Sequence changes in a nanobody directed at a Planctomycetota dihydroorotate dehydrogenase

The target is a dihydroorotate dehydrogenase from Planctomycetota, possibly a single domain of the protein. The site considered here spans helices, strands and loops, and presents a mixture of aliphatic, aromatic and charged side chains. All structures and effects on binding are computed, and none has been tested by experiment.

The target sequence is: MKSERVGMSQPLYKLLSKREWQQVLETQVLEGFGVDLVDGFIHLSTADQVKETARLYFSGREDLMLVSVDSSCLEDTLRWEESRAGALFPHVYGMIPMSAMLGAEKLPLGVGGEHEFAF

The binder is a nanobody (VHH) with the starting sequence: QGQLVESGGGLVQPGGSLRLSCADAGSFSDDSRFAWYRQAPGKERELVARIIIGGRKIYADFVKGRFTISRDNAKSTLYLQMNSLKPEDTAMYYCARIDIYNGEVEEYWGQGTRVTVSA

The two are predicted to dock like this:
Amino acid sequence: MKSERVGMSQPLYKLLSKREWQQVLETQVLEGFGVDLVDGFIHLSTADQVKETARLYFSGREDLMLVSVDSSCLEDTLRWEESRAGALFPHVYGMIPMSAMLGAEKLPLGVGGEHEFAF
Amino acid sequence: QGQLVESGGGLVQPGGSLRLSCADAGSFSDDSRFAWYRQAPGKERELVARIIIGGRKIYADFVKGRFTISRDNAKSTLYLQMNSLKPEDTAMYYCARIDIYNGEVEEYWGQGTRVTVSA
């Protein structure tokens, strides 16, 4: 399916603590944590954006999970809005069900003190 | 971190206007988040207005259309323009700066400025 669609189902990403991810596993839904509650939507990032998000807001954290989300499951609630430095970021006005999540992986700190991404 | 100092409160008749100011010793940026809260005697503190990431504004239902939150980054000052004031707007008004530190949301509040709306 995805190999034949250029850019139609690009994954989006959420950085969560291991504790936050455990809560999502228990409730089977992501309703937002921390700054999501302040801003009124769940913050997601593209692959190109998530590295800077980790560097700016999660520097040095050793308890992070990188959660991958299928954007095609979010058509009614996903909006692209100006955020950090005026760039467009994906924001979810609502909850993200577990069925929209493609996976969750530990996001370790690398040798240089920045988090290591597979991409 | 920096000190927040509210000013501009006072006694005003119903239908009147006030402009609250909040000076922050720290620097403002377009990525900064701010809020005005209020607390009437015997009631819980409640959100009045918020500027979130990207400059978007959120207003509580009870003040929409009458109050305007704004900021002047060059002066590191947050404002709340309050028009068409009603007796139920009588409260202590607090400004807040919302920062993210190591993935955690932190709020800094001032000591407040009193607004009294009475016939």

Numbering is sequential along each chain and follows no antibody scheme. On the target, the site includes helical residues V35, V38, D39, L56 and Y57, the strand from E81 to R84, and loop residues such as G34, F41 and R61. All mutations are in the binder, and each variant is compared with the parent sequence, meaning the best design up to that point.

Here S32T in CDR1 and K57L in CDR2 are examined, at positions with no stable target contact. Binding is predicted to be enhanced, and both mutations enter the parent sequence. Neither new side chain settles against the target, so the contacts do not explain the gain.

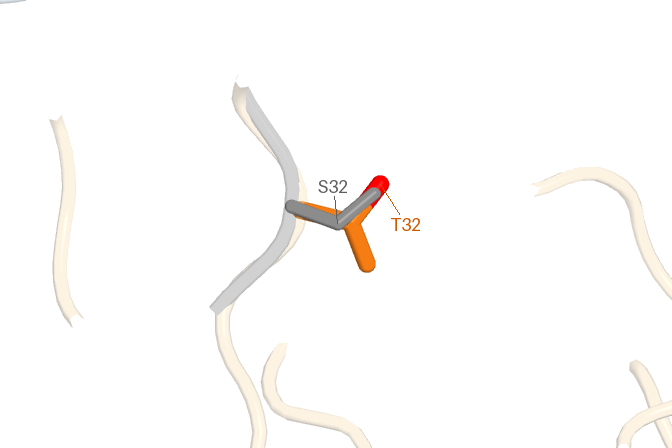
S32T is shown with no target residue near enough to draw; close-ups have the old side chain in gray, the new in orange and target residues in blue. Throughout, dashed lines are the polar contacts of just the one model drawn; the text follows the consensus of the predictions, so the two can differ.

Consider R33K with I52K. R33 in CDR1 lies against target V35 and forms a salt bridge with D39, while I52 in CDR2 rests on target D39 and F41. The pair greatly worsens predicted binding, and no reliable complex emerges. Lysine may be a poor substitute for the arginine's broad guanidinium group, for the hydrophobic isoleucine, or for both.

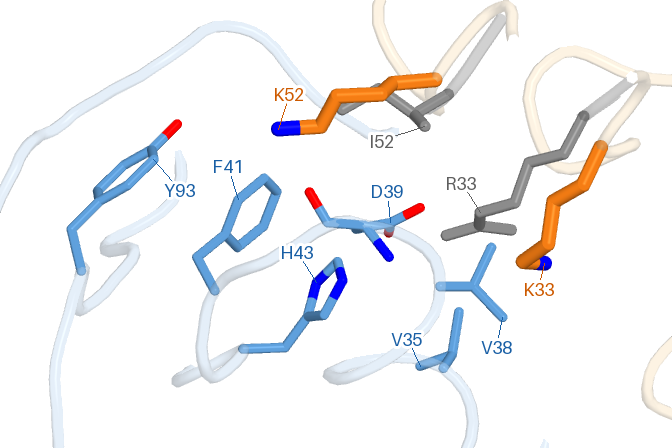
R33K and I52K are overlaid on the parent pose near target V35, D39 and F41.

The mutations I53V and I100P alter a CDR2 residue touching target S83 and R84 and a CDR3 residue touching target V35 and Y57. The prediction is a much worse binder, without a well-defined position on the target. Valine shortens the side chain and proline constrains the loop backbone, and either could be responsible.

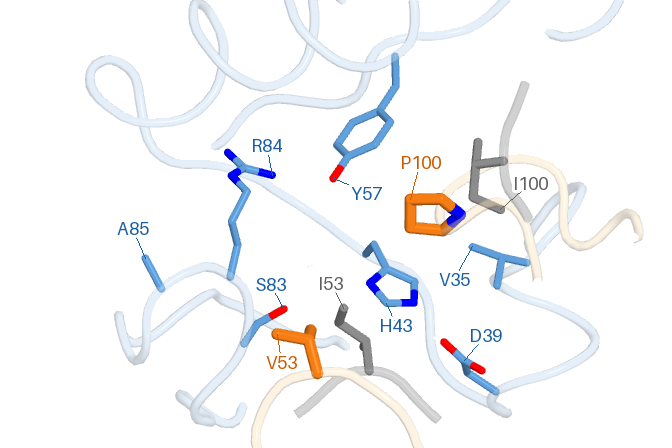
I53V and I100P are shown with target residues including V35, Y57, S83 and R84.

Here D31K and G55D are examined. D31 in CDR1 contacts target R84 and hydrogen bonds to the A85 backbone, whereas G55 in CDR2 has no steady partner. Modeled binding is enhanced, and both mutations are kept. K31 now hydrogen bonds to the backbone of target L56 and lies against Y57, while D55 still lacks a partner. Binder D30 gains a hydrogen bond to target Y57 and a contact with R84, which binder I53 releases, and binder R33 reaches target V38. This rearrangement suggests a better-seated CDR1, although the variant does not separate the two mutations.

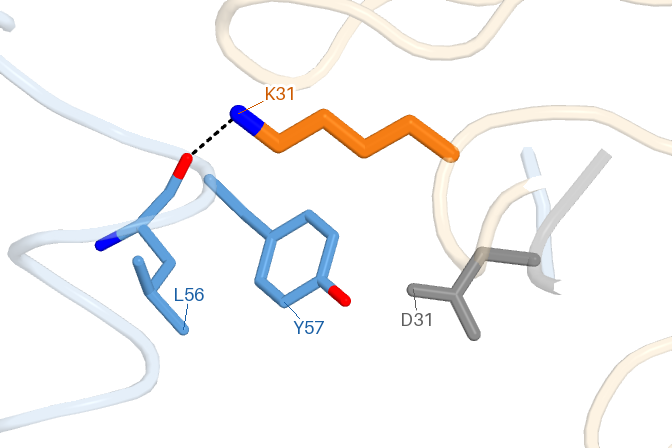
D31K is shown beside target L56 and Y57, with the earlier binder overlaid on the new pose.

Consider R56K with I98F. R56 in CDR2 forms a salt bridge with target E81 and a hydrogen bond to the E82 backbone, and I98 in CDR3 touches target V38. Together they sharply worsen computed binding. K56 retains the salt bridge but hydrogen bonds to target Y93 instead, and F98 still meets target V38. Binder D30 and K31 lose their links to target R84 and L56, respectively, so the shorter cation or the bulkier ring may shift the whole binder.

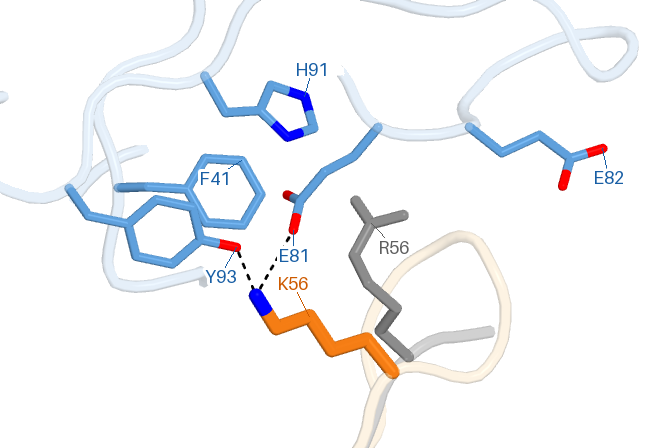
R56K is shown with target residues including E81, E82 and Y93.

In the next variant, D30V replaces the aspartate that engages target Y57 and R84, and I53H replaces the isoleucine against target F41 and S83. The result is expected to bind far less well. V30 still touches target R84 and bonds to Y57 through its own backbone, H53 hydrogen bonds to target S83, and binder R33 leaves target V38. Losing a negative charge beside target R84, or fitting a polar ring at position 53, may outweigh the new bond.

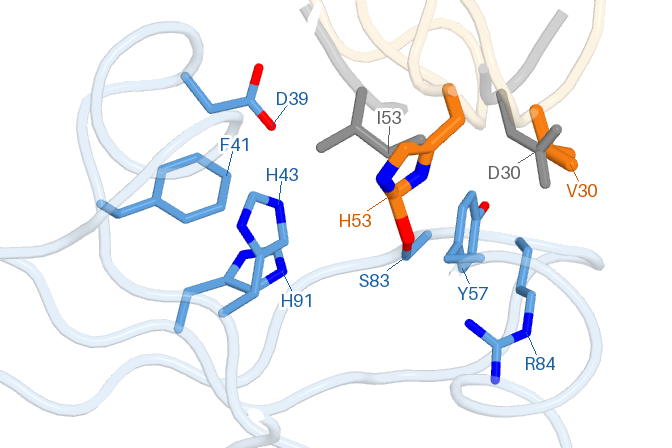
D30V and I53H are shown with target residues including F41, Y57, S83 and R84.

Here R33H and V105N are examined. R33 contacts target V38 and pairs with D39, while V105 in CDR3 covers target G34 and V35. Predicted binding is greatly diminished, and the binder cannot be placed with confidence. Histidine, shorter and mostly neutral, is unlikely to preserve the salt bridge, and asparagine would bring a polar amide to a nonpolar patch.

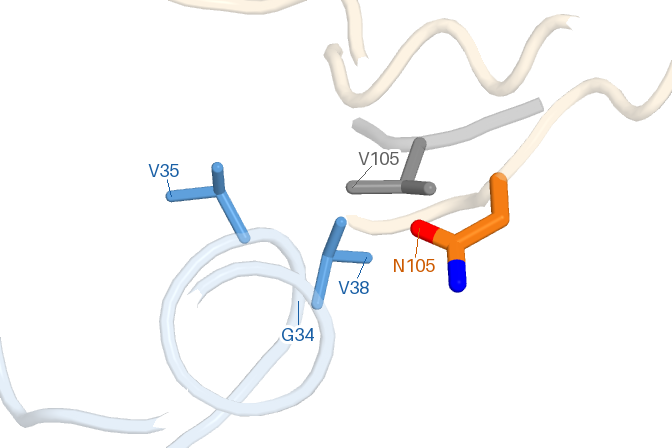
V105N is overlaid on the parent pose beside target G34, V35 and V38.

Consider G54A, at a CDR2 glycine that only grazes target E82. It improves predicted binding and joins the parent sequence. A54 brushes target E82 and S83, too lightly to explain much. Alanine may instead help by limiting the flexibility of the loop.

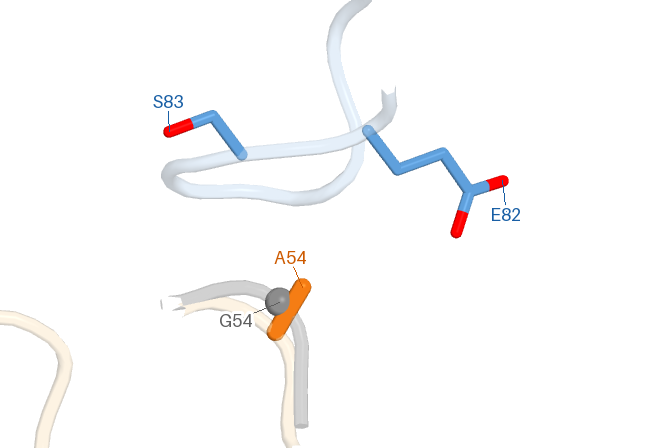
G54A is shown beside target E82 and S83.

The pair D30M and R56Y removes two charges, one beside target Y57 and R84 and the other engaging target E81 and E82. This is predicted to be a far worse binder, with no dependable bound arrangement. Each original residue faces an opposite charge, and losing either match could account for the decline.

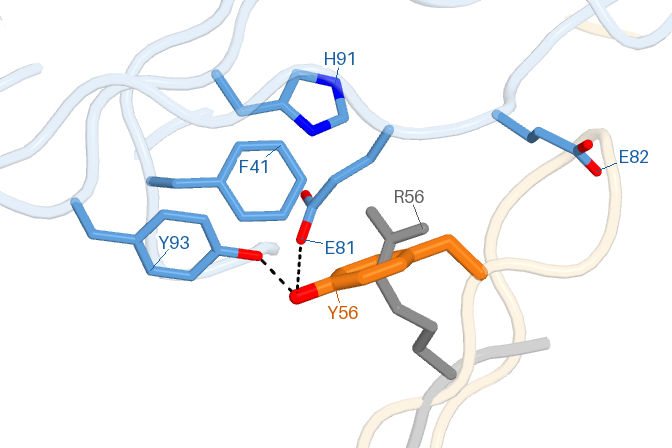
R56Y is shown with target F41, E81, E82, H91 and Y93.

Here the reversion K31D is examined alone, removing the lysine that contacts target L56 and Y57. Computed binding is diminished. D31 only skims target Y57 and makes no bond to L56, although binder D30 gains one to the target A85 backbone. The comparison isolates a benefit of lysine, probably because its long chain can lie along the tyrosine while its amine reaches a backbone carbonyl.

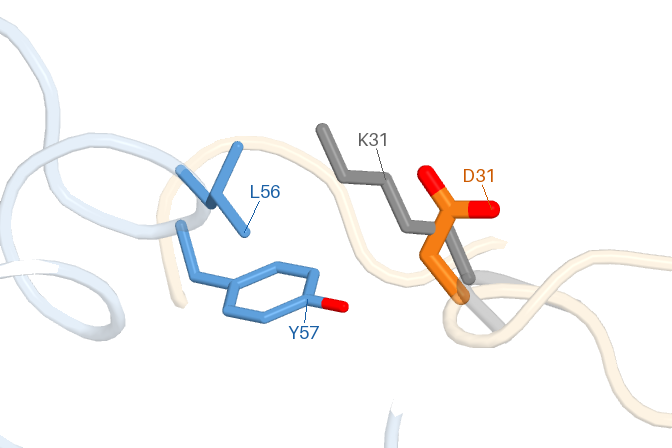
K31D is shown beside target L56 and Y57.

Consider I53D with N102S. I53 rests on target S83, and N102 in CDR3 lies against target R61 and bonds to it through the binder backbone. The combination severely worsens modeled binding and leaves the pose uncertain. An aspartate may be unwelcome near target D39, while serine would offer less surface to target R61.

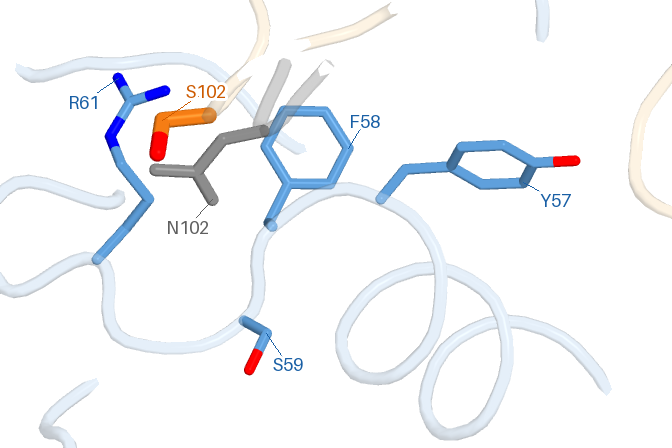
N102S is shown with target Y57, F58, S59 and R61.

The single mutation R33Y exchanges the arginine on target V38 and D39 for an aromatic residue. The prediction is a much poorer binder, for which no convincing complex is found. Tyrosine supplies bulk without charge, which points to the salt bridge as an important part of the arginine's contribution.

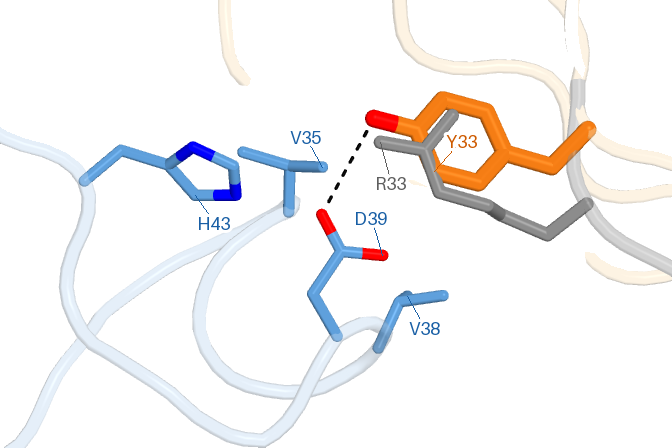
R33Y is shown with target V35, V38, D39 and H43.

Here A54H and V105M are examined, enlarging an alanine that brushes target E82 and S83 and a valine on target G34 and V35. Binding is predicted to be strongly diminished. H54 presses against both strand residues and hydrogen bonds to the target S83 backbone, and M105 extends to target V38. Binder I58 meets target D39, but binder D30 loses target R84. The larger side chains may win their local contacts at the expense of the overall fit.

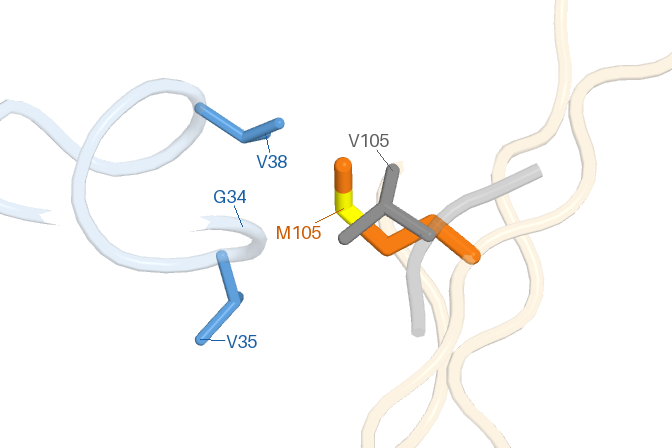
V105M is shown beside target G34, V35 and V38.

Consider I53L, which moves the branch point of the side chain resting on target S83. It worsens predicted binding. L53 makes only glancing contact with target D39, F41, H43, S83 and H91. Because the two isomers are similarly hydrophobic, shape appears to matter here.

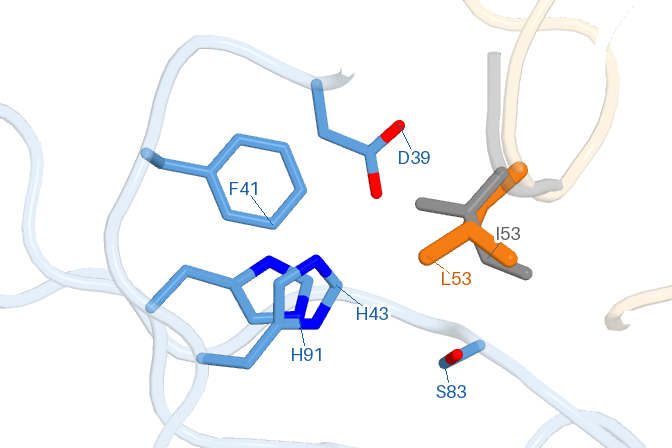
I53L is shown with target D39, F41, H43, S83 and H91.

With R33N, a short neutral amide replaces the arginine that touches target V38 and pairs with D39. The variant is expected to be a far worse binder, and its placement is unresolved. Asparagine can donate hydrogen bonds but presumably lacks the reach and charge that suit target D39.

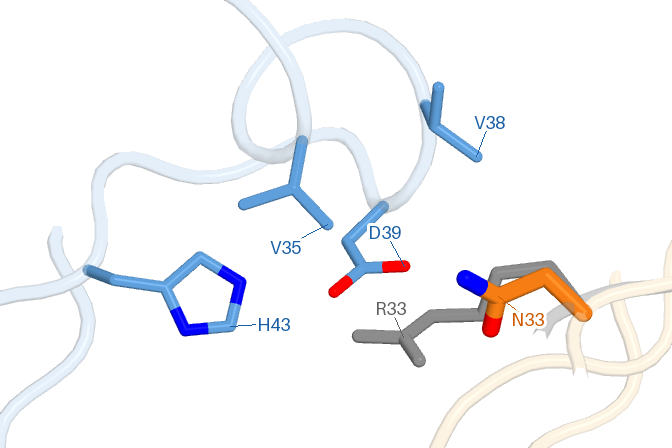
R33N is overlaid on the parent pose with target V35, V38, D39 and H43.

Here R33K is examined with G103H. R33 engages target V38 and D39, and G103 in CDR3 shares a backbone-to-backbone hydrogen bond with target Y57. Modeled binding is greatly diminished, with no trustworthy pose. Lysine may not reproduce the arginine's geometry, or a side chain at position 103 may obstruct the close backbone approach.

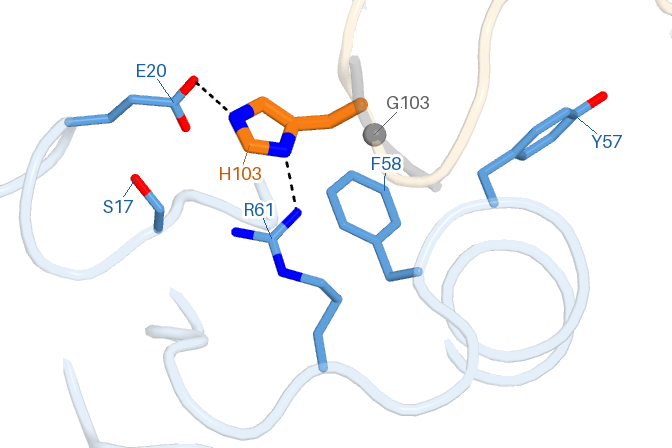
G103H is shown with target S17, E20, Y57, F58 and R61.

Consider D30W with V105Q, at residues that contact target Y57 and R84 and target G34 and V35, respectively. The pair makes computed binding much worse. W30 lies on target L56 and Y57 without the former hydrogen bond or R84 contact, binder K31 loses its contact with target Y57, and Q105 retains only target G34. Tryptophan may displace the neighboring lysine, and glutamine seems a poor partner for target V35.

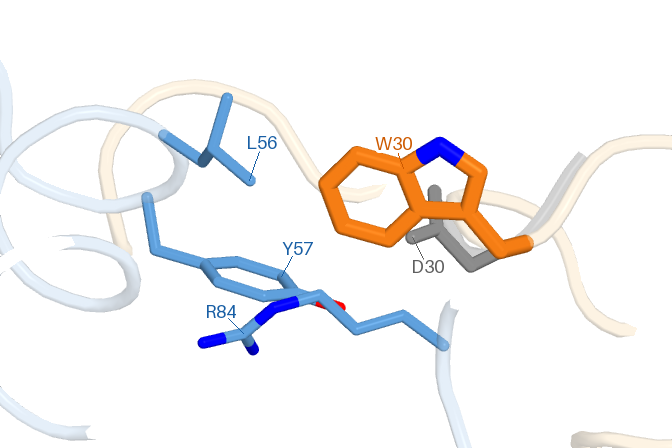
D30W is shown with target L56, Y57 and R84.

The best design overall carries D31K, S32T, G54A, G55D and K57L, and is predicted to bind far better than the starting nanobody. Its sequence is: QGQLVESGGGLVQPGGSLRLSCADAGSFSDKTRFAWYRQAPGKERELVARIIIADRLIYADFVKGRFTISRDNAKSTLYLQMNSLKPEDTAMYYCARIDIYNGEVEEYWGQGTRVTVSA

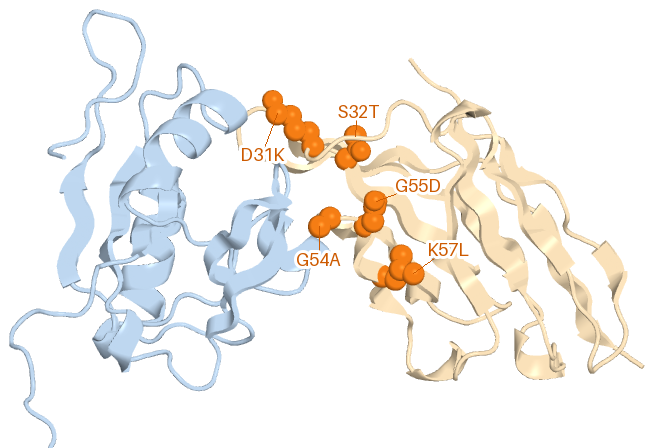
The final complex is shown with the target in pale blue, the binder in pale orange and the side chains that differ from the start as orange spheres.

The predictions favor a binder that answers this target's charges with R33 at target D39, R56 at target E81, and D30 beside target R84 and Y57. The evidence is firmest for R33, since the other two are changed only in pairs. Lysine is preferred to aspartate at binder position 31, where it reaches target L56 and Y57. Along the target strand, isoleucine is favored at binder position 53 and a small alanine at 54.

The modeled interface also sets the aliphatic binder residues I52, I98, I100 and V105 against the target segment from G34 to D39. Backbone hydrogen bonds link binder R50, N102 and G103 to target V38, R61 and Y57, respectively, though no variant isolates any of these contributions. The predictions argue against removing the paired charges, making the aliphatic positions polar, or adding bulk where the fit is already close, even when the larger residue makes more contacts.